# Fitting a nanobody to a GrpB-like protein

The nanobody covers a largely helical surface on a GrpB-like predicted nucleotidyltransferase (UPF0157 family) from Alphaproteobacteria. One helical stretch offers histidines and an arginine, another mixes acidic side chains with isoleucines, and a loop and several strand residues complete the site.

Target sequence: MPVRIVPHDPRWTEAFASEACALRRALGPTASGIHHIGSTAIPGIRAKPIIDILIETPALDELASRTSGMRALGYEAMGAFGIPGRLYYRKETPDGVRTHHVHAFAQGSEHARRHLAFRDYLIAHPEIARTYSDLKVALTQGGTTNADAYIDGKDPFIQRTEREALAWWLASRR

Starting nanobody: QVQLVESGGGLVQPGRSLRLSCAASGYISLSSLMAWYRQAPGKQRELVASIRYAGGLKYADSVKGRFTISRDNGKNTVYLQMNSLKPEDTAVYYCNVNRKSYWGQGTQVTVSS

Folding the sequences together gives this model.
């Protein structure tokens, strides 16, 4: 399946806010933090139009007990999906177009820090964000790049930048 | 520079289980593809299982239902739980990150009656 990326859409912030409100109602206090992450959370870069959401919880087992509320919002519960300590949910339109990913972790987890660090780093460093966006364009020129090739092509940049972002983020949190 | 070290291989009887581990030295991004491959004598290297953070799990048909891949990002480690082992699972098993980028040295699994 060819990967489709689009210009940044400022309405993604509002889409996240609306979904976060619905998630907070469905999950209650077990969702102690709800964050917009991924490329749609970073102004000025191209992205797949999928809202990625990080949820922090004081108790993963309590959050898991709220799966019926997640299903009522249209999410499919995927369990850990190979990542111990994660609860993963995804949502599609009735026509099968992916719209949302939810990753839930224990609050204060390394996963939460790595996601937030990557987002914040690129927001604070627009030149690096521009490089990432240009890479995505280069990888998708011609319209035939499949998801595996796209992800593989981004990986050297992601490997370097995620590490830099985490170091930067931790240093800035005195 | 990432270095990968496999462990957990050995000689076992058919029907037994083994758990392979692959520890990475160096940083591995959340989005990296992590995988296990195997190569039996005289055969081409084949994908056994792979894991992507959001893209899901893949398994070779010959191991579905018996093998499970998982990754612990806090320990920088990927695992392969191998249940109900058969003689045809005998091979050197290799850990891989990012398809072409990083490979381990391999660990021998021998299943023999």
């Amino acid at each position: 399946m060819p990967v489709r990326i689009v210009p940044h859409d400022p309405r993604w912030t509002e889409a996240f806010a609306s979904e976060a409100c619905a998630l907070r109602r469905a999950l209650g206090p077990t969702a102690s933090g709800i964050h917009h992450i991924g490329s749609t959370a970073i102004p000025g870069i191209r992205a797949k139009p999928i809202i990625d959401i990080l949820i922090e919880t004081p108790a993963l087992d309590e959050l898991a007990s709220r799966t019926s509320g997640m299903r009522a919002l249209g999410y499919e519960a995927m369990g850990a999906f190979g990542i111990p300590g994660r609860l993963y949910y995804r949502k599609e339109t009735p026509d099968g177009v992916r719209t949302h990913h939810v990753h839930a972790f224990a609050q204060g987890s390394e996963h939460a820090r790595r996601h937030l660090a990557f987002r914040d780093y690129l927001i604070a460093h627009p030149e690096i964000a521009r490089t990432y966006s240009d890479l995505k364009v280069a990888l998708t020129q011609g319209g035939t790049t499949n998801a595996d090739a796209y992800i593989d092509g981004k990986d050297p940049f992601i490997q370097r930048t995620e590490r830099e972002a985490l170091a930067w983020w931790l240093a800035s949190r005195r | 520079q990432v270095q990968l070290v496999e462990s957990g291989g050995g000689l076992v009887q058919p029907g037994r289980s083994l758990r392979l581990s692959c520890a990475a030295s160096g940083y591995i991004s959340l989005s990296s593809l992590m995988a296990w491959y195997r190569q039996a004598p005289g055969k081409q290297r084949e994908l056994v299982a792979s894991i992507r953070y959001a893209g899901g799990l893949k398994y070779a048909d010959s191991v579905k239902g018996r093998f499970t891949i998982s990754r612990d990002n806090g320990k920088n480690t990927v695992y392969l739980q191998m249940n109900s082992l058969k003689p045809e699972d005998t091979a050197v098993y290799y850990c891989n990150v990012n398809r072409k980028s990083y490979w381990g040295q391999g660990t021998q699994v021998t299943v023999s009656s």

Numbering is sequential along each chain and follows no antibody scheme. Initially, the binder's CDR1 lies against target R114, Q159 and E162, CDR2 spans from the F81–R86 loop to D148, and CDR3 meets D152 and D155. The structures are computed, so every effect on binding is a prediction rather than a measurement. Each candidate makes substitutions in the best nanobody so far, called the reference.

## 1. Y27N and K58H

Binder Y27 hydrogen-bonds to target R114 and E162 and rests against R163, while binder K58 forms a salt bridge with D148. With both replaced, the modelled interface deteriorates sharply. No reliable pose emerges. Asparagine probably lacks the reach of tyrosine, and histidine the charge of lysine, but their effects cannot be separated.

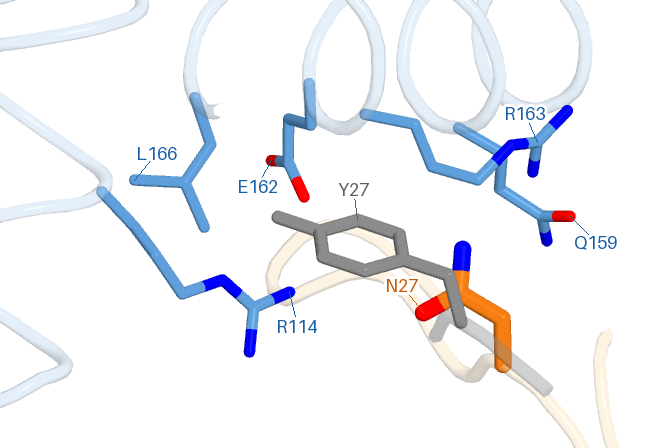
Y27N, with the old side chain in gray, the new one in orange, and target R114, Q159, E162, R163 and L166 in blue. These views use one predicted model apiece and draw its polar contacts as dashes; the text follows the consensus of the predictions, so the two can differ.

## 2. I28N and L57S

Two aliphatic binder residues turn polar: I28, whose backbone bonds to target R114, and L57, which leans on target F81. The pair is predicted to destabilize the complex. The pose shifts, N28 finds no steady partner, S57 only grazes F81, and binder Y27 loses its bonds to R114 and E162. New contacts from binder S32 and Y53 apparently fail to compensate.

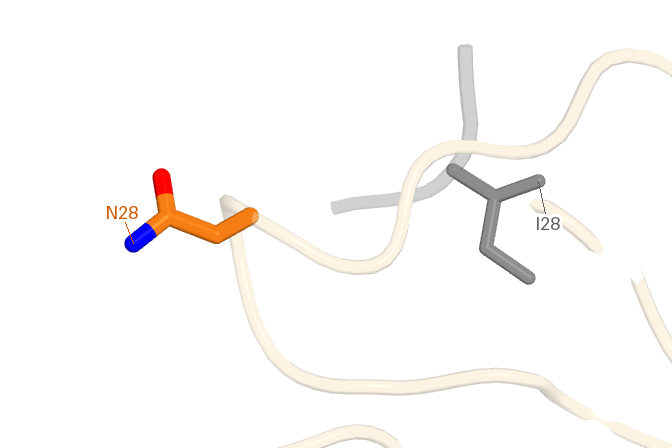
I28N, with the old binder laid onto the new pose and no target residue close enough to draw.

## 3. N98G

In CDR3, N98 sits against target D155 and hydrogen-bonds to it. Removing its side chain improves the modelled interface, and this candidate becomes the reference. G98 hardly reaches D155, while binder Y27 gains a backbone bond to target Q159 and binder Y53 leaves F105. The local contacts do not explain the gain, though glycine may let the loop settle more easily.

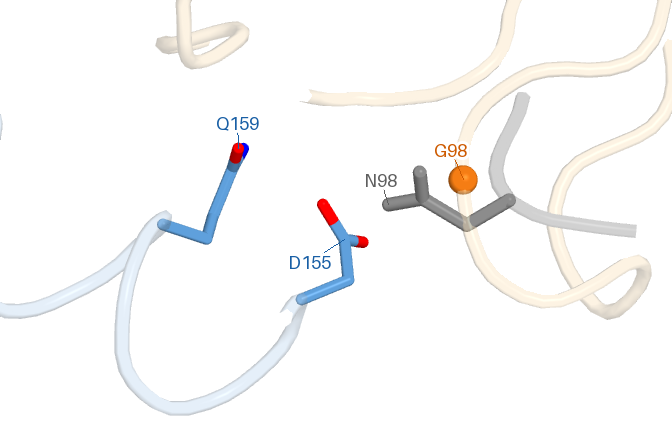
N98G beside target D155 and Q159.

## 4. S31F and G55L

Binder S31 only brushes target I151, D155, I158 and E162, and binder G55 has no steady contact. Enlarging both is predicted to stabilize the complex, so they join N98G in the reference. F31 now packs against target H115 and I158, and L55 against A147 and I151. Burying this nonpolar surface plausibly outweighs the backbone bonds lost from binder Y27 and R71.

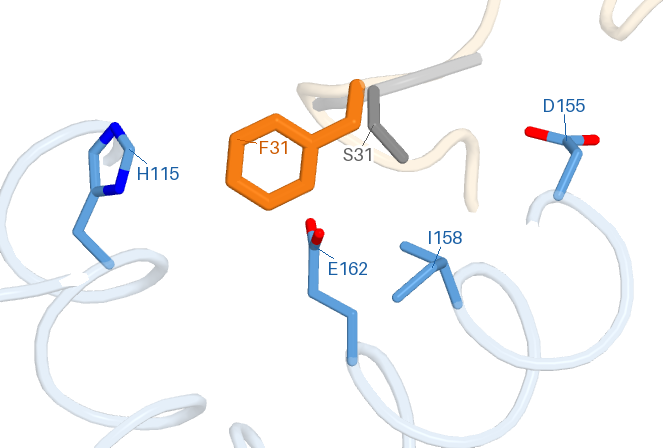
S31F among target H115, D155, I158 and E162.

## 5. L30Y

Binder L30 nestles among target H111, R114, H115 and E162, its backbone bonded to E162. With tyrosine here, the modelled interface deteriorates severely. Y30 keeps the backbone bond, reaches target F105 and hydrogen-bonds to H111, but binder Y27 loses its bond to R114. Accommodating a long, polar-tipped ring may cost more than its new contacts return.

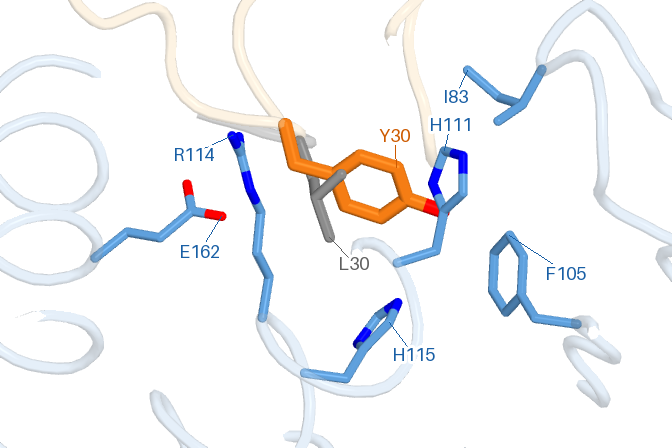
L30Y with target F105, H111, R114, H115 and E162.

## 6. L30N and Y53Q

Amides replace that same leucine and binder Y53, which lies against target I83, H103 and H115, bonding to H115 and, through the backbone, to R86. The predicted destabilization is large. The nanobody cannot be placed with confidence, perhaps because both substitutions remove packing around the target's histidines.

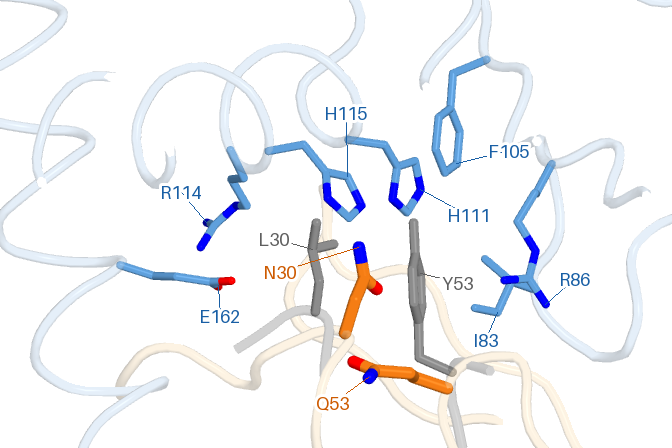
L30N and Y53Q with target I83, R86, H111, R114 and H115.

## 7. F31S and G56Y

Binder F31, against target H115 and I158, reverts to serine, while binder G56, at the fringe of target F81, becomes tyrosine. Together they are predicted to destabilize the complex greatly. S31 barely reaches I151 and I158, Y56 only skims F81, and binder Y27, I28 and L30 all lose contacts with target R114. The F31 ring may brace CDR1, although Y56 could share the blame.

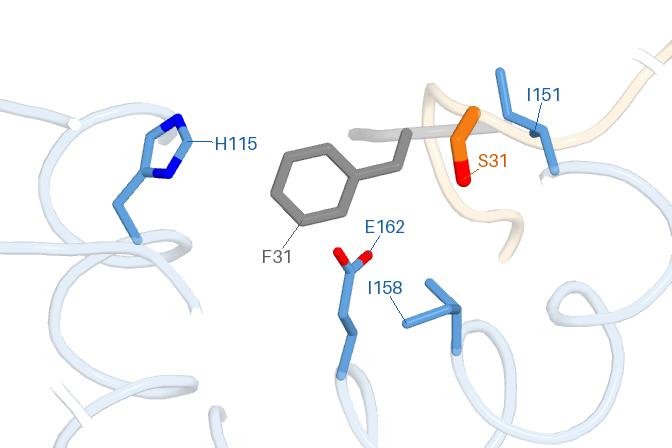
F31S near target H115, I151, I158 and E162.

## 8. L30F and G56R

Phenylalanine takes the place of binder L30 beside target H111, R114 and H115, and arginine replaces G56 near target F81. The modelled interface holds about level, and the reference stays. F30 keeps much of the packing but not the backbone bond to E162. R56 forms a salt bridge with target D148 as binder K58 loses its own, which looks like an even trade.

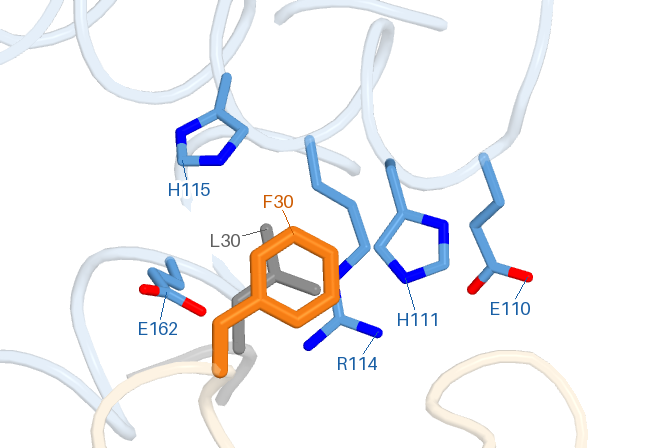
L30F with target E110, H111, R114, H115 and E162.

## 9. L30F

Here binder L30, with its contacts to target H111, R114, H115 and E162, is replaced alone. Predicted stability is essentially unchanged, and the substitution is not kept. F30 lies against target E110, H111 and R114. Since a ring is tolerated, tyrosine's hydroxyl is the likely source of its penalty.

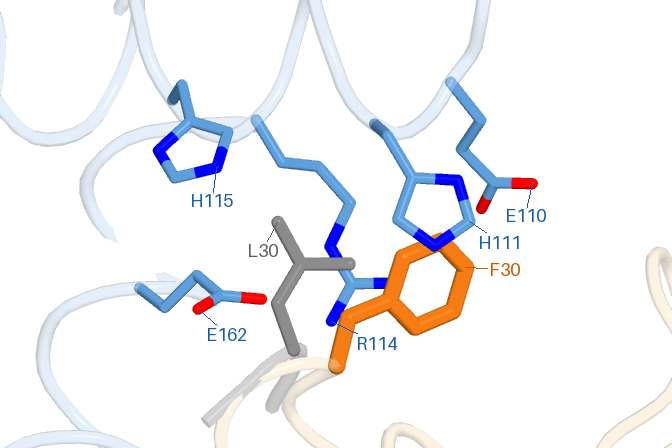
L30F beside target E110, H111, R114, H115 and E162.

## 10. L30M and L57I

Methionine replaces binder L30 in the same niche by target H111 and H115, and isoleucine replaces L57, which now just grazes target G82. The modelled interface improves, and both enter the reference. M30 retains packing with H111, R114 and H115 and the backbone bond to E162. I57 settles onto G82, and binder R71 onto target P84. A closer fit to this loop may help, but neither substitution is tested alone.

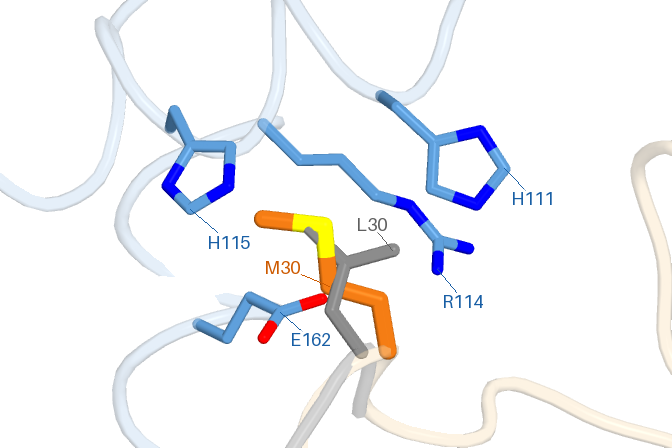
L30M among target H111, R114, H115 and E162.

## 11. Y53S

This substitution removes the binder ring that contacts target I83, H103 and H115. It is predicted to destabilize the complex strongly. S53 retains only the backbone bond to target R86, while binder M30 loses H111 and binder I57 loses G82. The tyrosine seems both to fill its own site and to steady its neighbours.

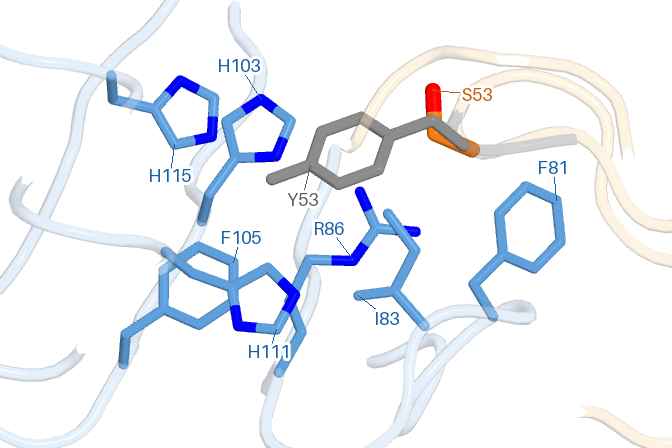
Y53S with target I83, R86, H103, H111 and H115.

## 12. Y53D and L55Y

Aspartate replaces binder Y53 against target I83, H103 and H115, and tyrosine replaces L55 against A147 and I151. A steep deterioration of the modelled interface follows. D53 scarcely meets I83, while Y55 bonds to target D52 and packs against target H101. Given Y53S, losing the ring could suffice, which leaves the effect of Y55 uncertain.

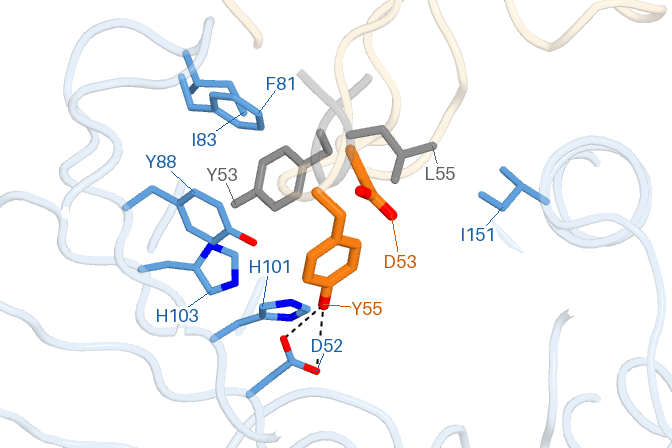
Y53D and L55Y with target D52, I83, H101, H103 and I151.

## 13. A54S

Binder A54 makes only glancing contact with target F81 and Y88. Adding a hydroxyl leaves predicted stability much as it is, and the reference keeps alanine. S54 is equally peripheral, apparently finding no useful partner.

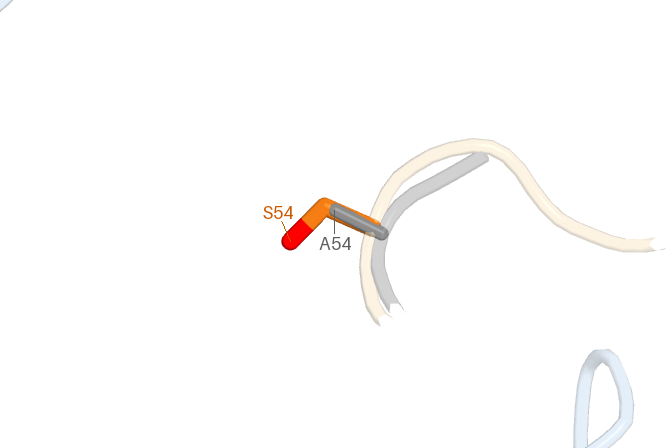
A54S, with no target residue near enough to draw.

## 14. S32L

Binder S32 hydrogen-bonds to target D155 and Q159. With leucine, the modelled interface neither improves nor deteriorates appreciably, so serine stays. L32 packs against the same residues and binder Y27 regains its backbone bond to Q159, which may offset the lost hydrogen bonds.

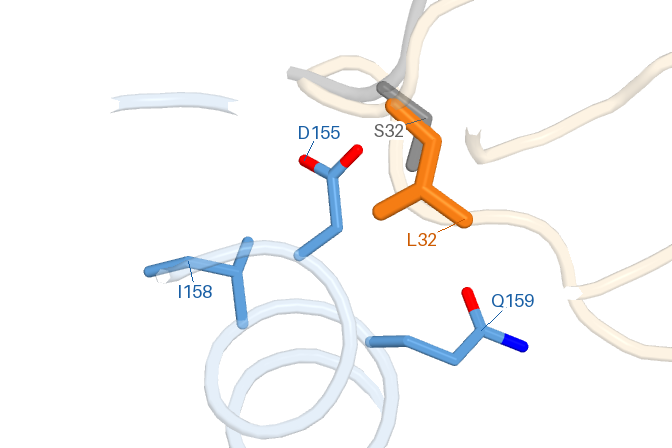
S32L beside target D155, I158 and Q159.

## 15. L55Q

Binder L55 covers target A147 and I151. Glutamine makes little predicted difference, and the reference stands. Q55 only brushes target F81 and I151, so the leucine's packing seems dispensable. This hints, without proving it, that F31 supplies most of the gain in candidate 4.

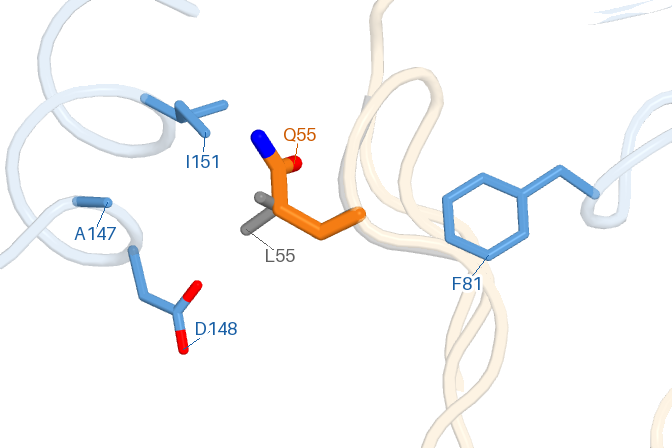
L55Q with target F81, A147, D148 and I151.

## The resulting nanobody

The best design is candidate 10, carrying L30M, S31F, G55L, L57I and N98G. Its interface is modelled with confidence and is greatly improved over the start.

Final sequence: QVQLVESGGGLVQPGRSLRLSCAASGYISMFSLMAWYRQAPGKQRELVASIRYALGIKYADSVKGRFTISRDNGKNTVYLQMNSLKPEDTAVYYCNVGRKSYWGQGTQVTVSS

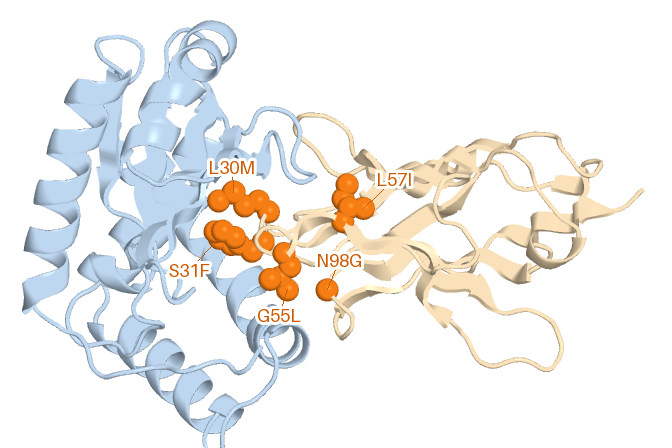
The whole final complex, with the target pale blue, the binder pale orange and side chains that differ from the start as orange spheres.

## What this target wants

The predictions favor a binder that packs around target H115 and stays attached to R114 and E162. The clearest requirement is binder Y53, whose ring lies against target I83, H103 and H115. Beside it, binder position 30 suits a nonpolar side chain (methionine, leucine or phenylalanine). Paired substitutions also support phenylalanine at 31, over target I158, and tyrosine at 27, whose bond to R114 disappears in several poorer candidates.

Farther out, the models favor glycine at binder position 98 and, less certainly, an aliphatic residue at 57. Binder R52 and K58 complement the acidic patch at target D148 and D152, though neither is tested alone. Positions 32, 54 and 55 each accept polar and nonpolar alternatives.

The predictions argue against tyrosine at binder position 30, against smaller polar residues at 53, and against changes that loosen CDR1 from target R114, even when they add contacts elsewhere.